# Designing a minibinder against a DUF2634 protein

Let's begin with a tyrosine. It sat on a strand of our target, a DUF2634 domain-containing protein from Eubacteriales, and in the starting model three binder side chains gathered around it while a fourth residue paired with its backbone. All the structures and binding outcomes here were computed rather than measured.

The target sequence: MSISNINQFNWIDSFLSDISIRSNNVQMRIIAEESVTYKLSFIEYIALEYIGHWDESIIESIQADLQGELIEKALSEVKKNYLDTEIPFCEKHIYDTWIQVNIKISDGGEVKVVCKDITIEVTSE

The starting minibinder, 67 residues long: SRQRIEIRPAGSRRKLVIERTDGEIRLRKEPYDAPPADRPARYSVTIGFPSGPVTVPAENAEVRRLQ

In silico complex, binder last:
Amino acid sequence: MSISNINQFNWIDSFLSDISIRSNNVQMRIIAEESVTYKLSFIEYIALEYIGHWDESIIESIQADLQGELIEKALSEVKKNYLDTEIPFCEKHIYDTWIQVNIKISDGGEVKVVCKDITIEVTSE
Amino acid sequence: SRQRIEIRPAGSRRKLVIERTDGEIRLRKEPYDAPPADRPARYSVTIGFPSGPVTVPAENAEVRRLQ
């Protein structure tokens, strides 16, 4: 899955119903018009920020980029965590391609994820 | 073992629930009717690693932790 596919998808009037994190993956369930459900998986995440303001979870936009302020912040925290656990920090993580995904909620809230890859699965119910 | 954090926004009809169980963290909104409030609630949640702490700064919202 490429970031251009995420950025070209029409998310208007969808709502974010669930966020879960298992192992190193973030999973989100997004319910769109006509009861179509999307399951987004953010593979090997290193940061998740959720800013809430009101009750609404209606998605205004989802944008993925190879640049973002949270990427450097997240990598700094990963490096600090490895130093605290005495596991050698692999410099390959610095040179990996990281994706920052910004999900804007119509009420002013925002969800940000830094990860290596994004997958979309469509489920019908 | 199980950790549960509830963020109860002022003047809101829903609360944010964060649960950590056995290496899984779930964020969901549940029904909750707060008294009316003059100021909207504001909160944020930061999760940097599956094993790391969950940080919850909150303004105009009650935060409850269940241990």

That tyrosine was target Y50. The binder's fourth strand paired with target L48, Y50 and G52, and its third strand with target I19 and I21. Nearby lay the target's H53–S57 loop and a helix carrying K73 through Y82. Each round made substitutions in the binder, always starting from the best design so far.

## Round 1: D22G/G48F

Binder D22, in a loop, had no steady contact with the target. G48, on the fourth strand, only grazed target Y45, I46 and A47.

The variant was a keeper, predicted to bind far better, and both substitutions were carried forward. F48 rested against target A47 and reached A74 and E77 on the helix. Binder F49 gained a backbone hydrogen bond with target I46, although binder I47 lost its packing against target L48. The ring plausibly filled space between strand and helix that glycine had left empty, but D22G may have contributed too.

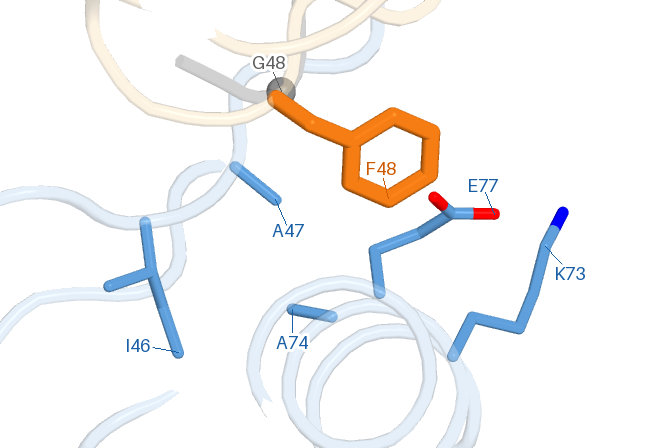
G48F beside target A47, A74 and E77, with the old side chain gray, the new one orange and target residues blue. Dashes in these pictures mark polar contacts in a single prediction; some don't hold up in repeat predictions, and the text doesn't count them.

## Round 2: K29G/F48Q

Binder K29, on the third strand, hydrogen-bonded to the backbone of target W54, while F48 lay against target A47, A74 and E77.

This pair was predicted to bind far more loosely, and it was dropped. No reliable pose emerged. Glutamine may have been a poor replacement for a broad nonpolar ring, and glycine may have loosened the strand.

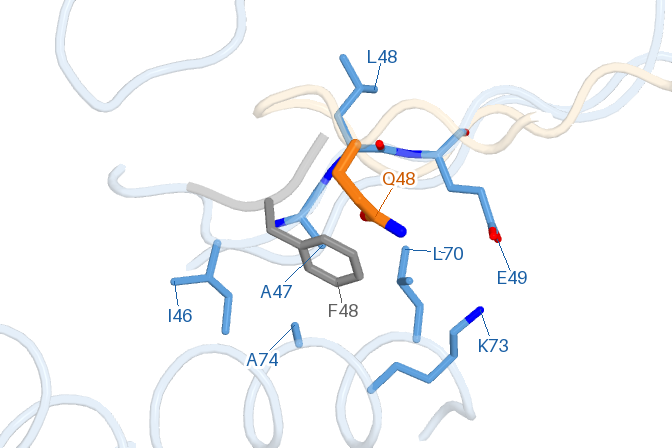
F48Q overlaid on the earlier pose, near target A47, K73 and A74.

## Round 3: K29R/S44T

Here K29, with its bond to target W54, changed alongside S44, a fourth-strand residue touching target I51.

Placed in the best design so far, these substitutions left predicted binding about where it was, and neither was kept. R29 hydrogen-bonded to target Y50, and T44 touched target E49 and I51. The backbones of binder A41 and F49 also gained bonds to target H53 and Y45, respectively. Notice that extra contacts did not guarantee an improvement.

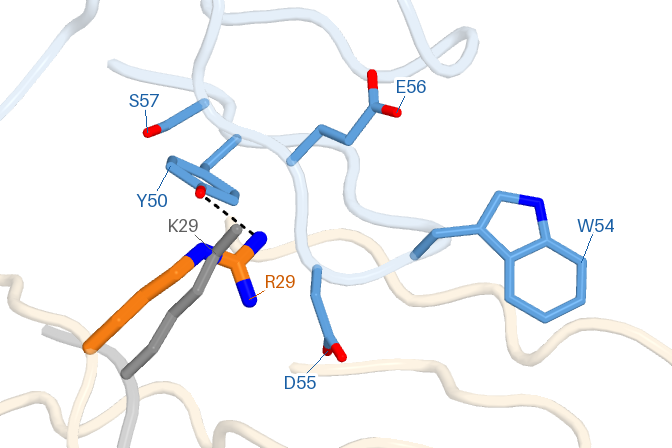
K29R with target Y50, W54 and D55.

## Round 4: R13Y/R14K

Binder R13, in a loop, formed a salt bridge with target D55, which R14 on the second strand just brushed.

The variant's predicted affinity sank far below that of the best design so far, and it was discarded. Without a dependable pose, we could only infer a cause: tyrosine may have been awkward beside the acidic loop, or lysine a poor substitute for the neighbouring arginine.

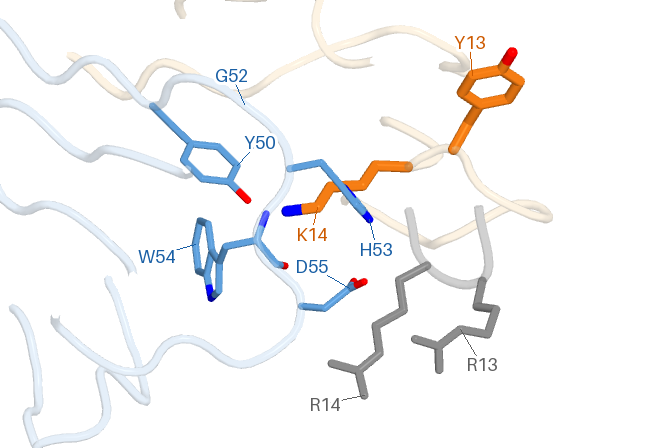
R13Y/R14K overlaid on the earlier pose, beside target H53, W54 and D55.

## Round 5: R4L/F48N

Binder R4, on the first strand, made no lasting target contact. F48 spanned target A47, A74 and E77.

The affinity prediction went sharply down, so the pair was set aside. The binder could not be placed with confidence. Exchanging the ring for a small polar amide seemed the likelier cause, though R4L could have affected the binder's own fold.

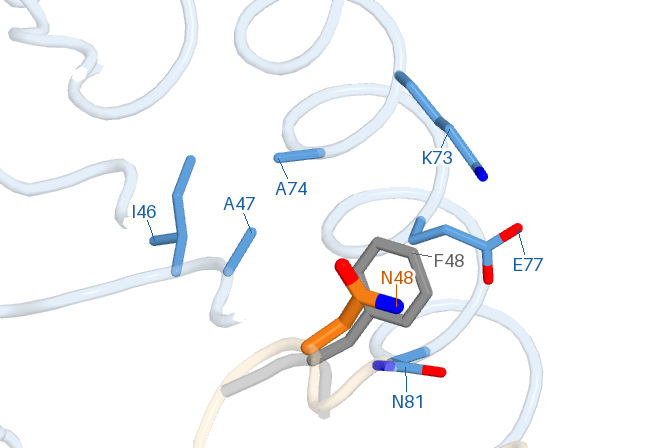
F48N with target A47, A74 and E77.

## Round 6: I25E/R26Y

Now look at the third strand. Binder I25 met target I21 through both packing and backbone pairing, and R26 formed a salt bridge with target D18.

With these substitutions in place, modelled binding was far weaker, no convincing pose appeared, and both were dropped. Putting a charge against a hydrophobic isoleucine could have been costly, as could giving up the salt bridge.

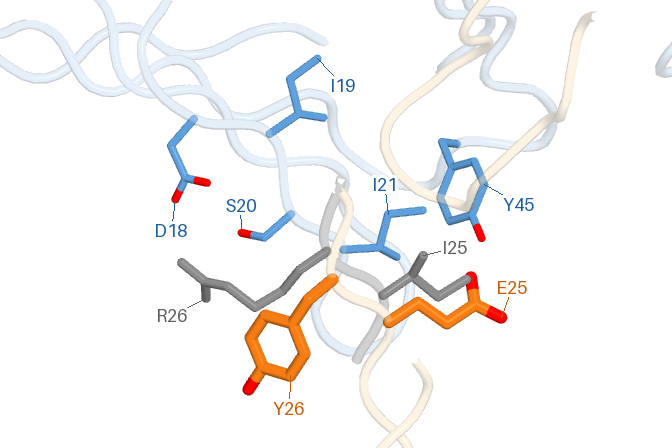
I25E/R26Y overlaid on the earlier pose, alongside target D18 through I21.

## Round 7: F49Y/S51D

Binder F49, just past the fourth strand, paired with the backbone of target I46 and leaned on target I46, E77, V78 and N81. S51, in the same loop, had no steady partner.

This variant was predicted to bind better, and both substitutions stayed. Y49 kept the contacts with target I46 but exchanged the helix for target S23, N24 and Y45. Its hydroxyl may have suited those more polar surroundings. D51 made no steady contact, though an indirect contribution remained possible.

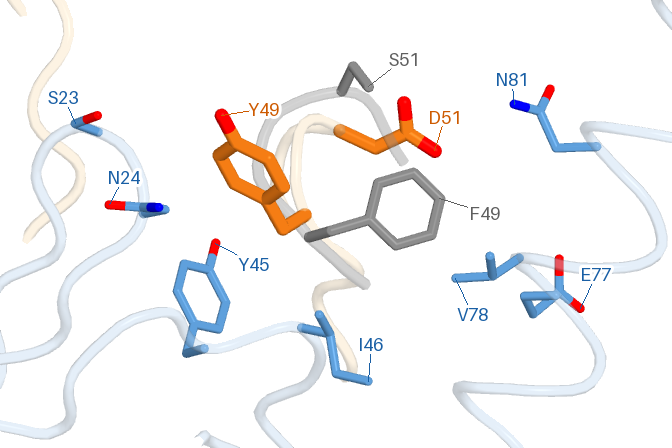
F49Y/S51D with target S23, N24, Y45, I46 and V78.

## Round 8: G11P/E24S

Binder G11 sat in a loop without a regular target contact. E24, on the third strand, lay against target R22 and formed a salt bridge with it.

For this pair, the prediction was much looser binding, and it went no further. The pose was uncertain. Serine could not supply the negative charge, which may have mattered, and proline may have strained the loop.

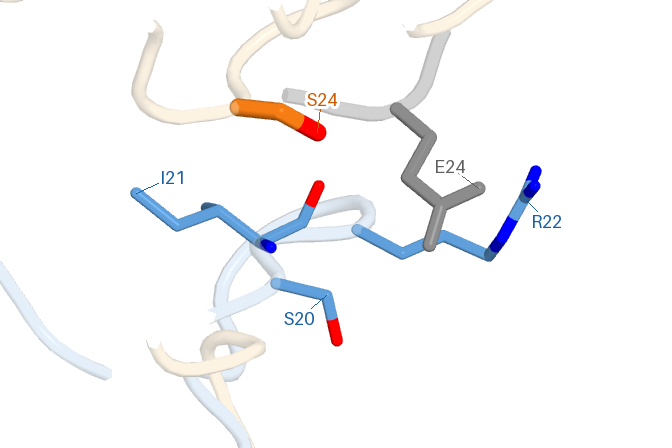
E24S overlaid on the earlier pose, near target S20, I21 and R22.

## Round 9: L16F/E24R

Binder L16, on the second strand, touched target Y50, and E24 paired with target R22.

Together, the substitutions shifted predicted binding strongly for the worse and were rejected. There was no trustworthy pose to inspect. An arginine facing target R22 would be expected to repel it, while phenylalanine might have crowded target Y50.

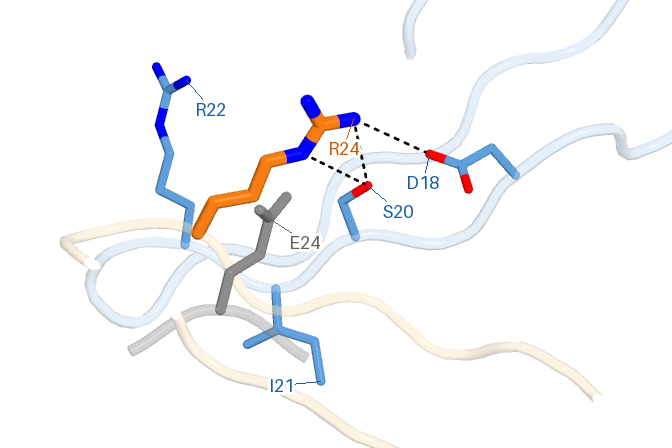
E24R with target D18, S20 and R22.

## Round 10: L27I/F48G

Binder L27, on the third strand, paired with the backbone of target I19 and nestled against target I19 and Y50. F48 covered target A47, K73, A74 and E77.

Computed affinity fell well below that of the best design so far, and the variant was dropped. I27 held on to target I19 but lost Y50, and G48 merely skimmed target Y45. Binder Y49 lost its packing with target N24 and Y45 and its bond to I46, although binder K29 gained a bond to the backbone of target E56. Thinner packing on both strands was a likely explanation.

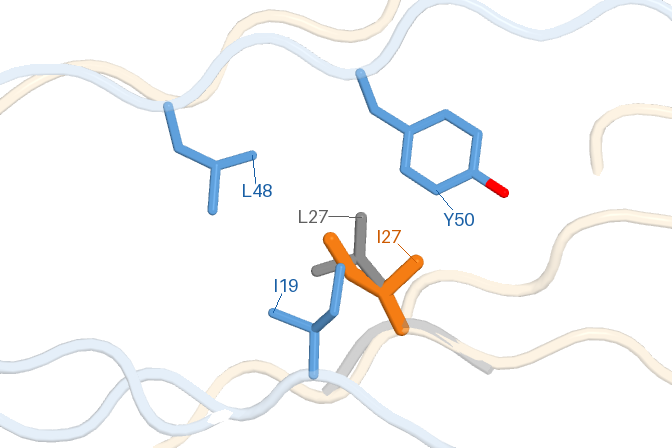
L27I among target I19, L48 and Y50.

## Round 11: R13N/R39H

Both arginines sat in binder loops. By now R13 bonded to target D55 through its backbone, while R39 had no stable contact.

The affinity prediction came back essentially flat, and neither substitution was adopted. N13 made only glancing contact with target D55, as did H39 with target W54. Apparently arginine itself was dispensable at position 13 in this design.

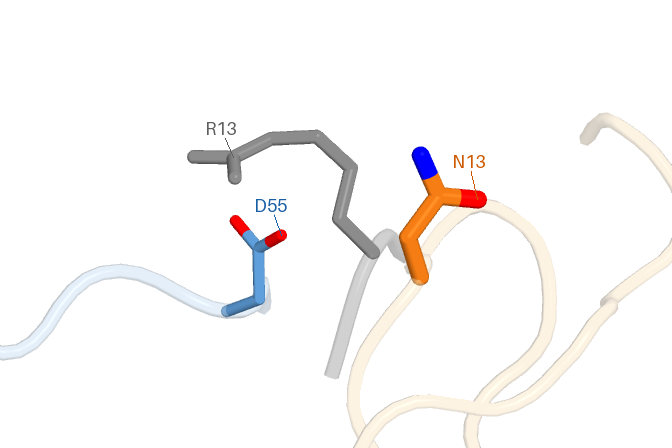
R13N beside target D55.

## Round 12: L16F/L27A

Binder L16 and L27 both pressed against target Y50, and L27 also packed and paired with target I19.

With this pair in place, binding was predicted to be far weaker, and it was not retained. No clear pose was found. Enlarging one leucine while shortening the other may have spoiled the fit around the target's tyrosine.

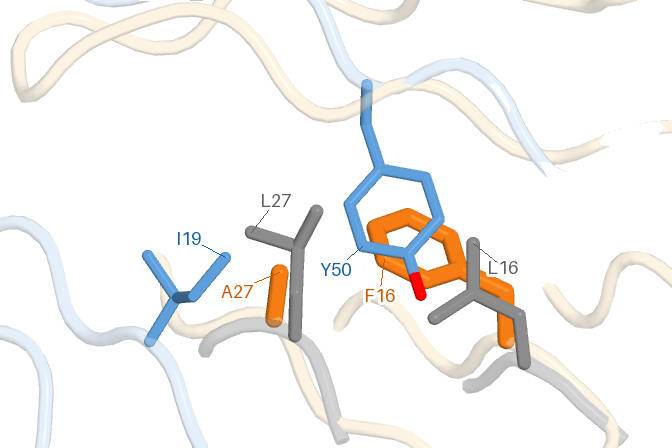
L16F/L27A overlaid on the earlier pose, with target I19 and Y50.

## Round 13: R13Y/A41V

Binder R13 had its backbone bond to target D55, and A41, in another loop, lightly touched target G52 and H53.

This one was a drop, predicted to bind far worse. Y13 kept the bond and added packing against target D55, V41 made the same faint contacts as alanine, and the pose shifted. Those contacts did not explain the loss, though added bulk may have displaced the binder.

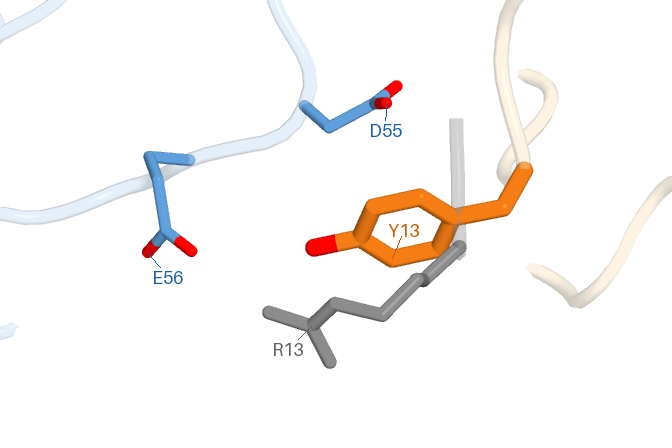
R13Y with target D55 and E56.

## Round 14: S12E/E24A

Binder S12, in a loop, brushed target W54 and D55, while E24 held its salt bridge to target R22.

Here the modelled binding was much looser, and the pair was discarded. A24 only grazed target I21, and E12 skirted target H53, W54 and D55. Binder R13 lost its bond to target D55, although binder L27 gained packing with target L48 and binder K29 a bond to target Y50. The missing salt bridge, or a new acid near target D55, could have been responsible.

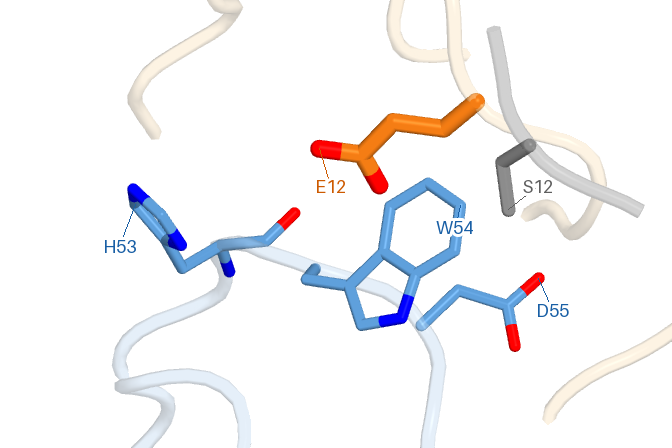
S12E near target H53, W54 and D55.

## Round 15: K29L/P57E

At this stage binder K29 only skimmed target Y50, W54, D55 and E56. P57, on the fifth strand, had no persistent target contact.

These substitutions shifted predicted binding favorably, and both were carried forward. L29 touched target Y50 and the adjoining loop only lightly, and E57 found no steady partner. Elsewhere, target H53 gained packing from binder P9 and hydrogen bonds from binder Y43 and the R14 backbone, while binder S44 let go of target I51. The benefit may therefore have been indirect, with either substitution helping the binder settle around that histidine.

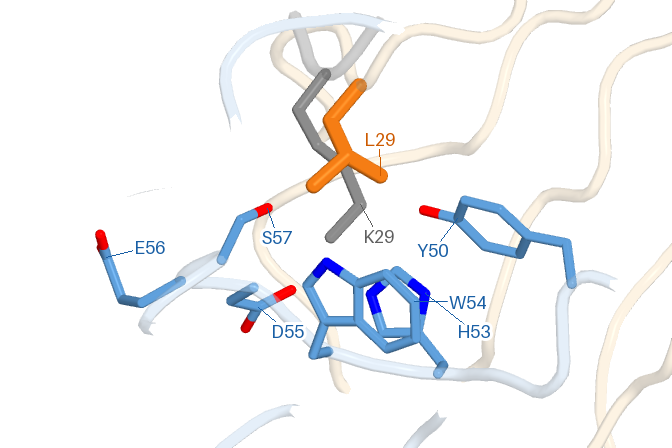
K29L with target Y50 and H53 through S57.

## Round 16: F48D/Y49L

Binder F48 lay on target A47 and the helix. Y49 touched target N24, Y45 and I46, pairing with the backbone of I46.

Predicted affinity dropped far beneath that of the best design so far, and neither substitution stayed. The binder took a different pose, with D48 pairing with the backbone of target I21 and L49 lacking a steady contact. Losing both rings, and introducing an acid near target E77, probably undermined the earlier arrangement.

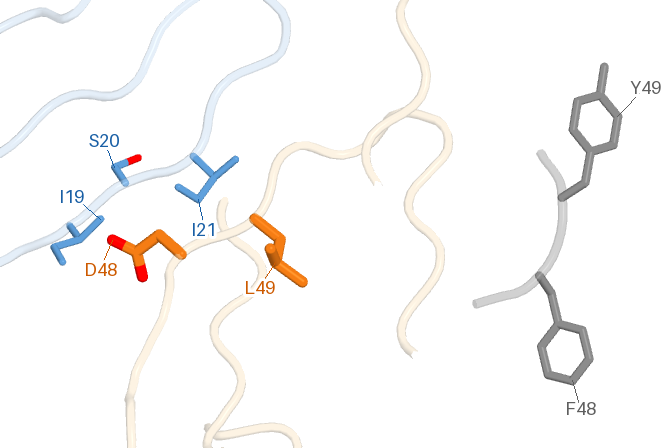
F48D/Y49L near target I19, S20 and I21, with the earlier binder overlaid on the variant's pose.

## Round 17: R42L/F48R

Binder R42, on the fourth strand, just reached target G52, while F48 contacted target A47, K73, A74 and E77.

The affinity prediction pointed steeply down, and the variant was set aside. In an altered pose, L42 packed and paired with target W54, and R48 made backbone bonds with target I21 and S23. Arginine, despite its size, seemed unable to stand in for the ring, though R42L could also have driven the rearrangement.

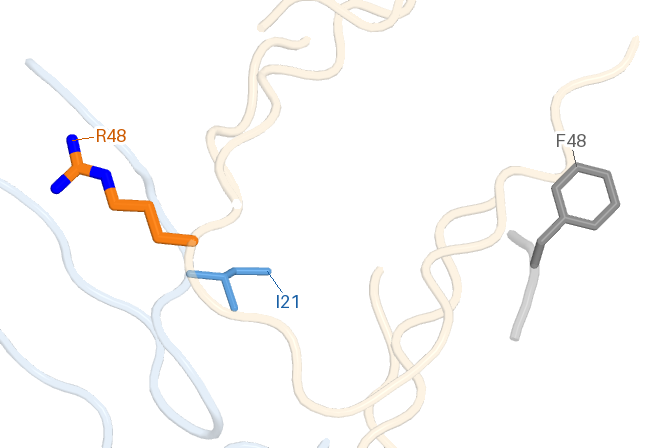
F48R near target I21, with the earlier binder overlaid on the variant's pose.

## D22G/K29L/G48F/F49Y/S51D/P57E

The best design overall came from round 15 and included the substitutions from rounds 1 and 7. It was predicted to bind far better than the start, with a confidently modelled interface.

Its sequence: SRQRIEIRPAGSRRKLVIERTGGEIRLRLEPYDAPPADRPARYSVTIFYPDGPVTVEAENAEVRRLQ

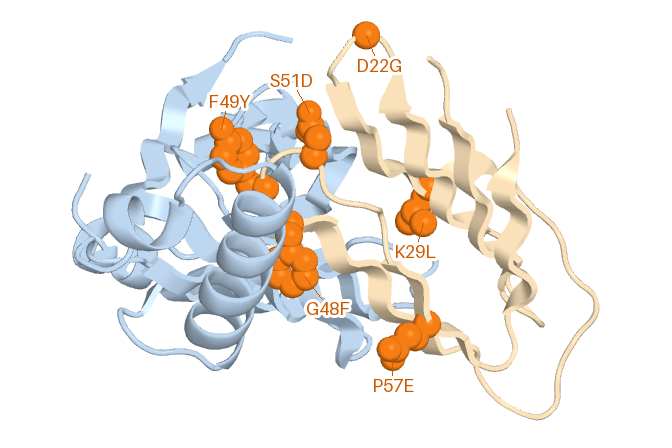
The final complex, with the target pale blue, the binder pale orange and side chains that differ from the start as orange spheres.

So what did this target want? Substitutions always came in pairs, so preferences at single positions remained inferences. The predictions favored two paired strands: binder I25 and L27 along target I21 and I19, and binder Y43, V45 and I47 along target G52, Y50 and L48. They favored a hydrophobic side chain at binder position 25, leucines at 16 and 27 against target Y50, and an acid at 24 facing target R22. They also favored phenylalanine at binder position 48, between the target's strand and helix, followed by tyrosine at 49. Binder P9, R13, R14 and Y43 held target H53 and D55, and binder position 29 needed no positive charge.

The predictions argued against tyrosine at binder position 13, reshaping the leucines at 16 and 27, and removing the acid at 24. Most often, they argued against trading the ring at 48 for glycine or for a polar or charged side chain.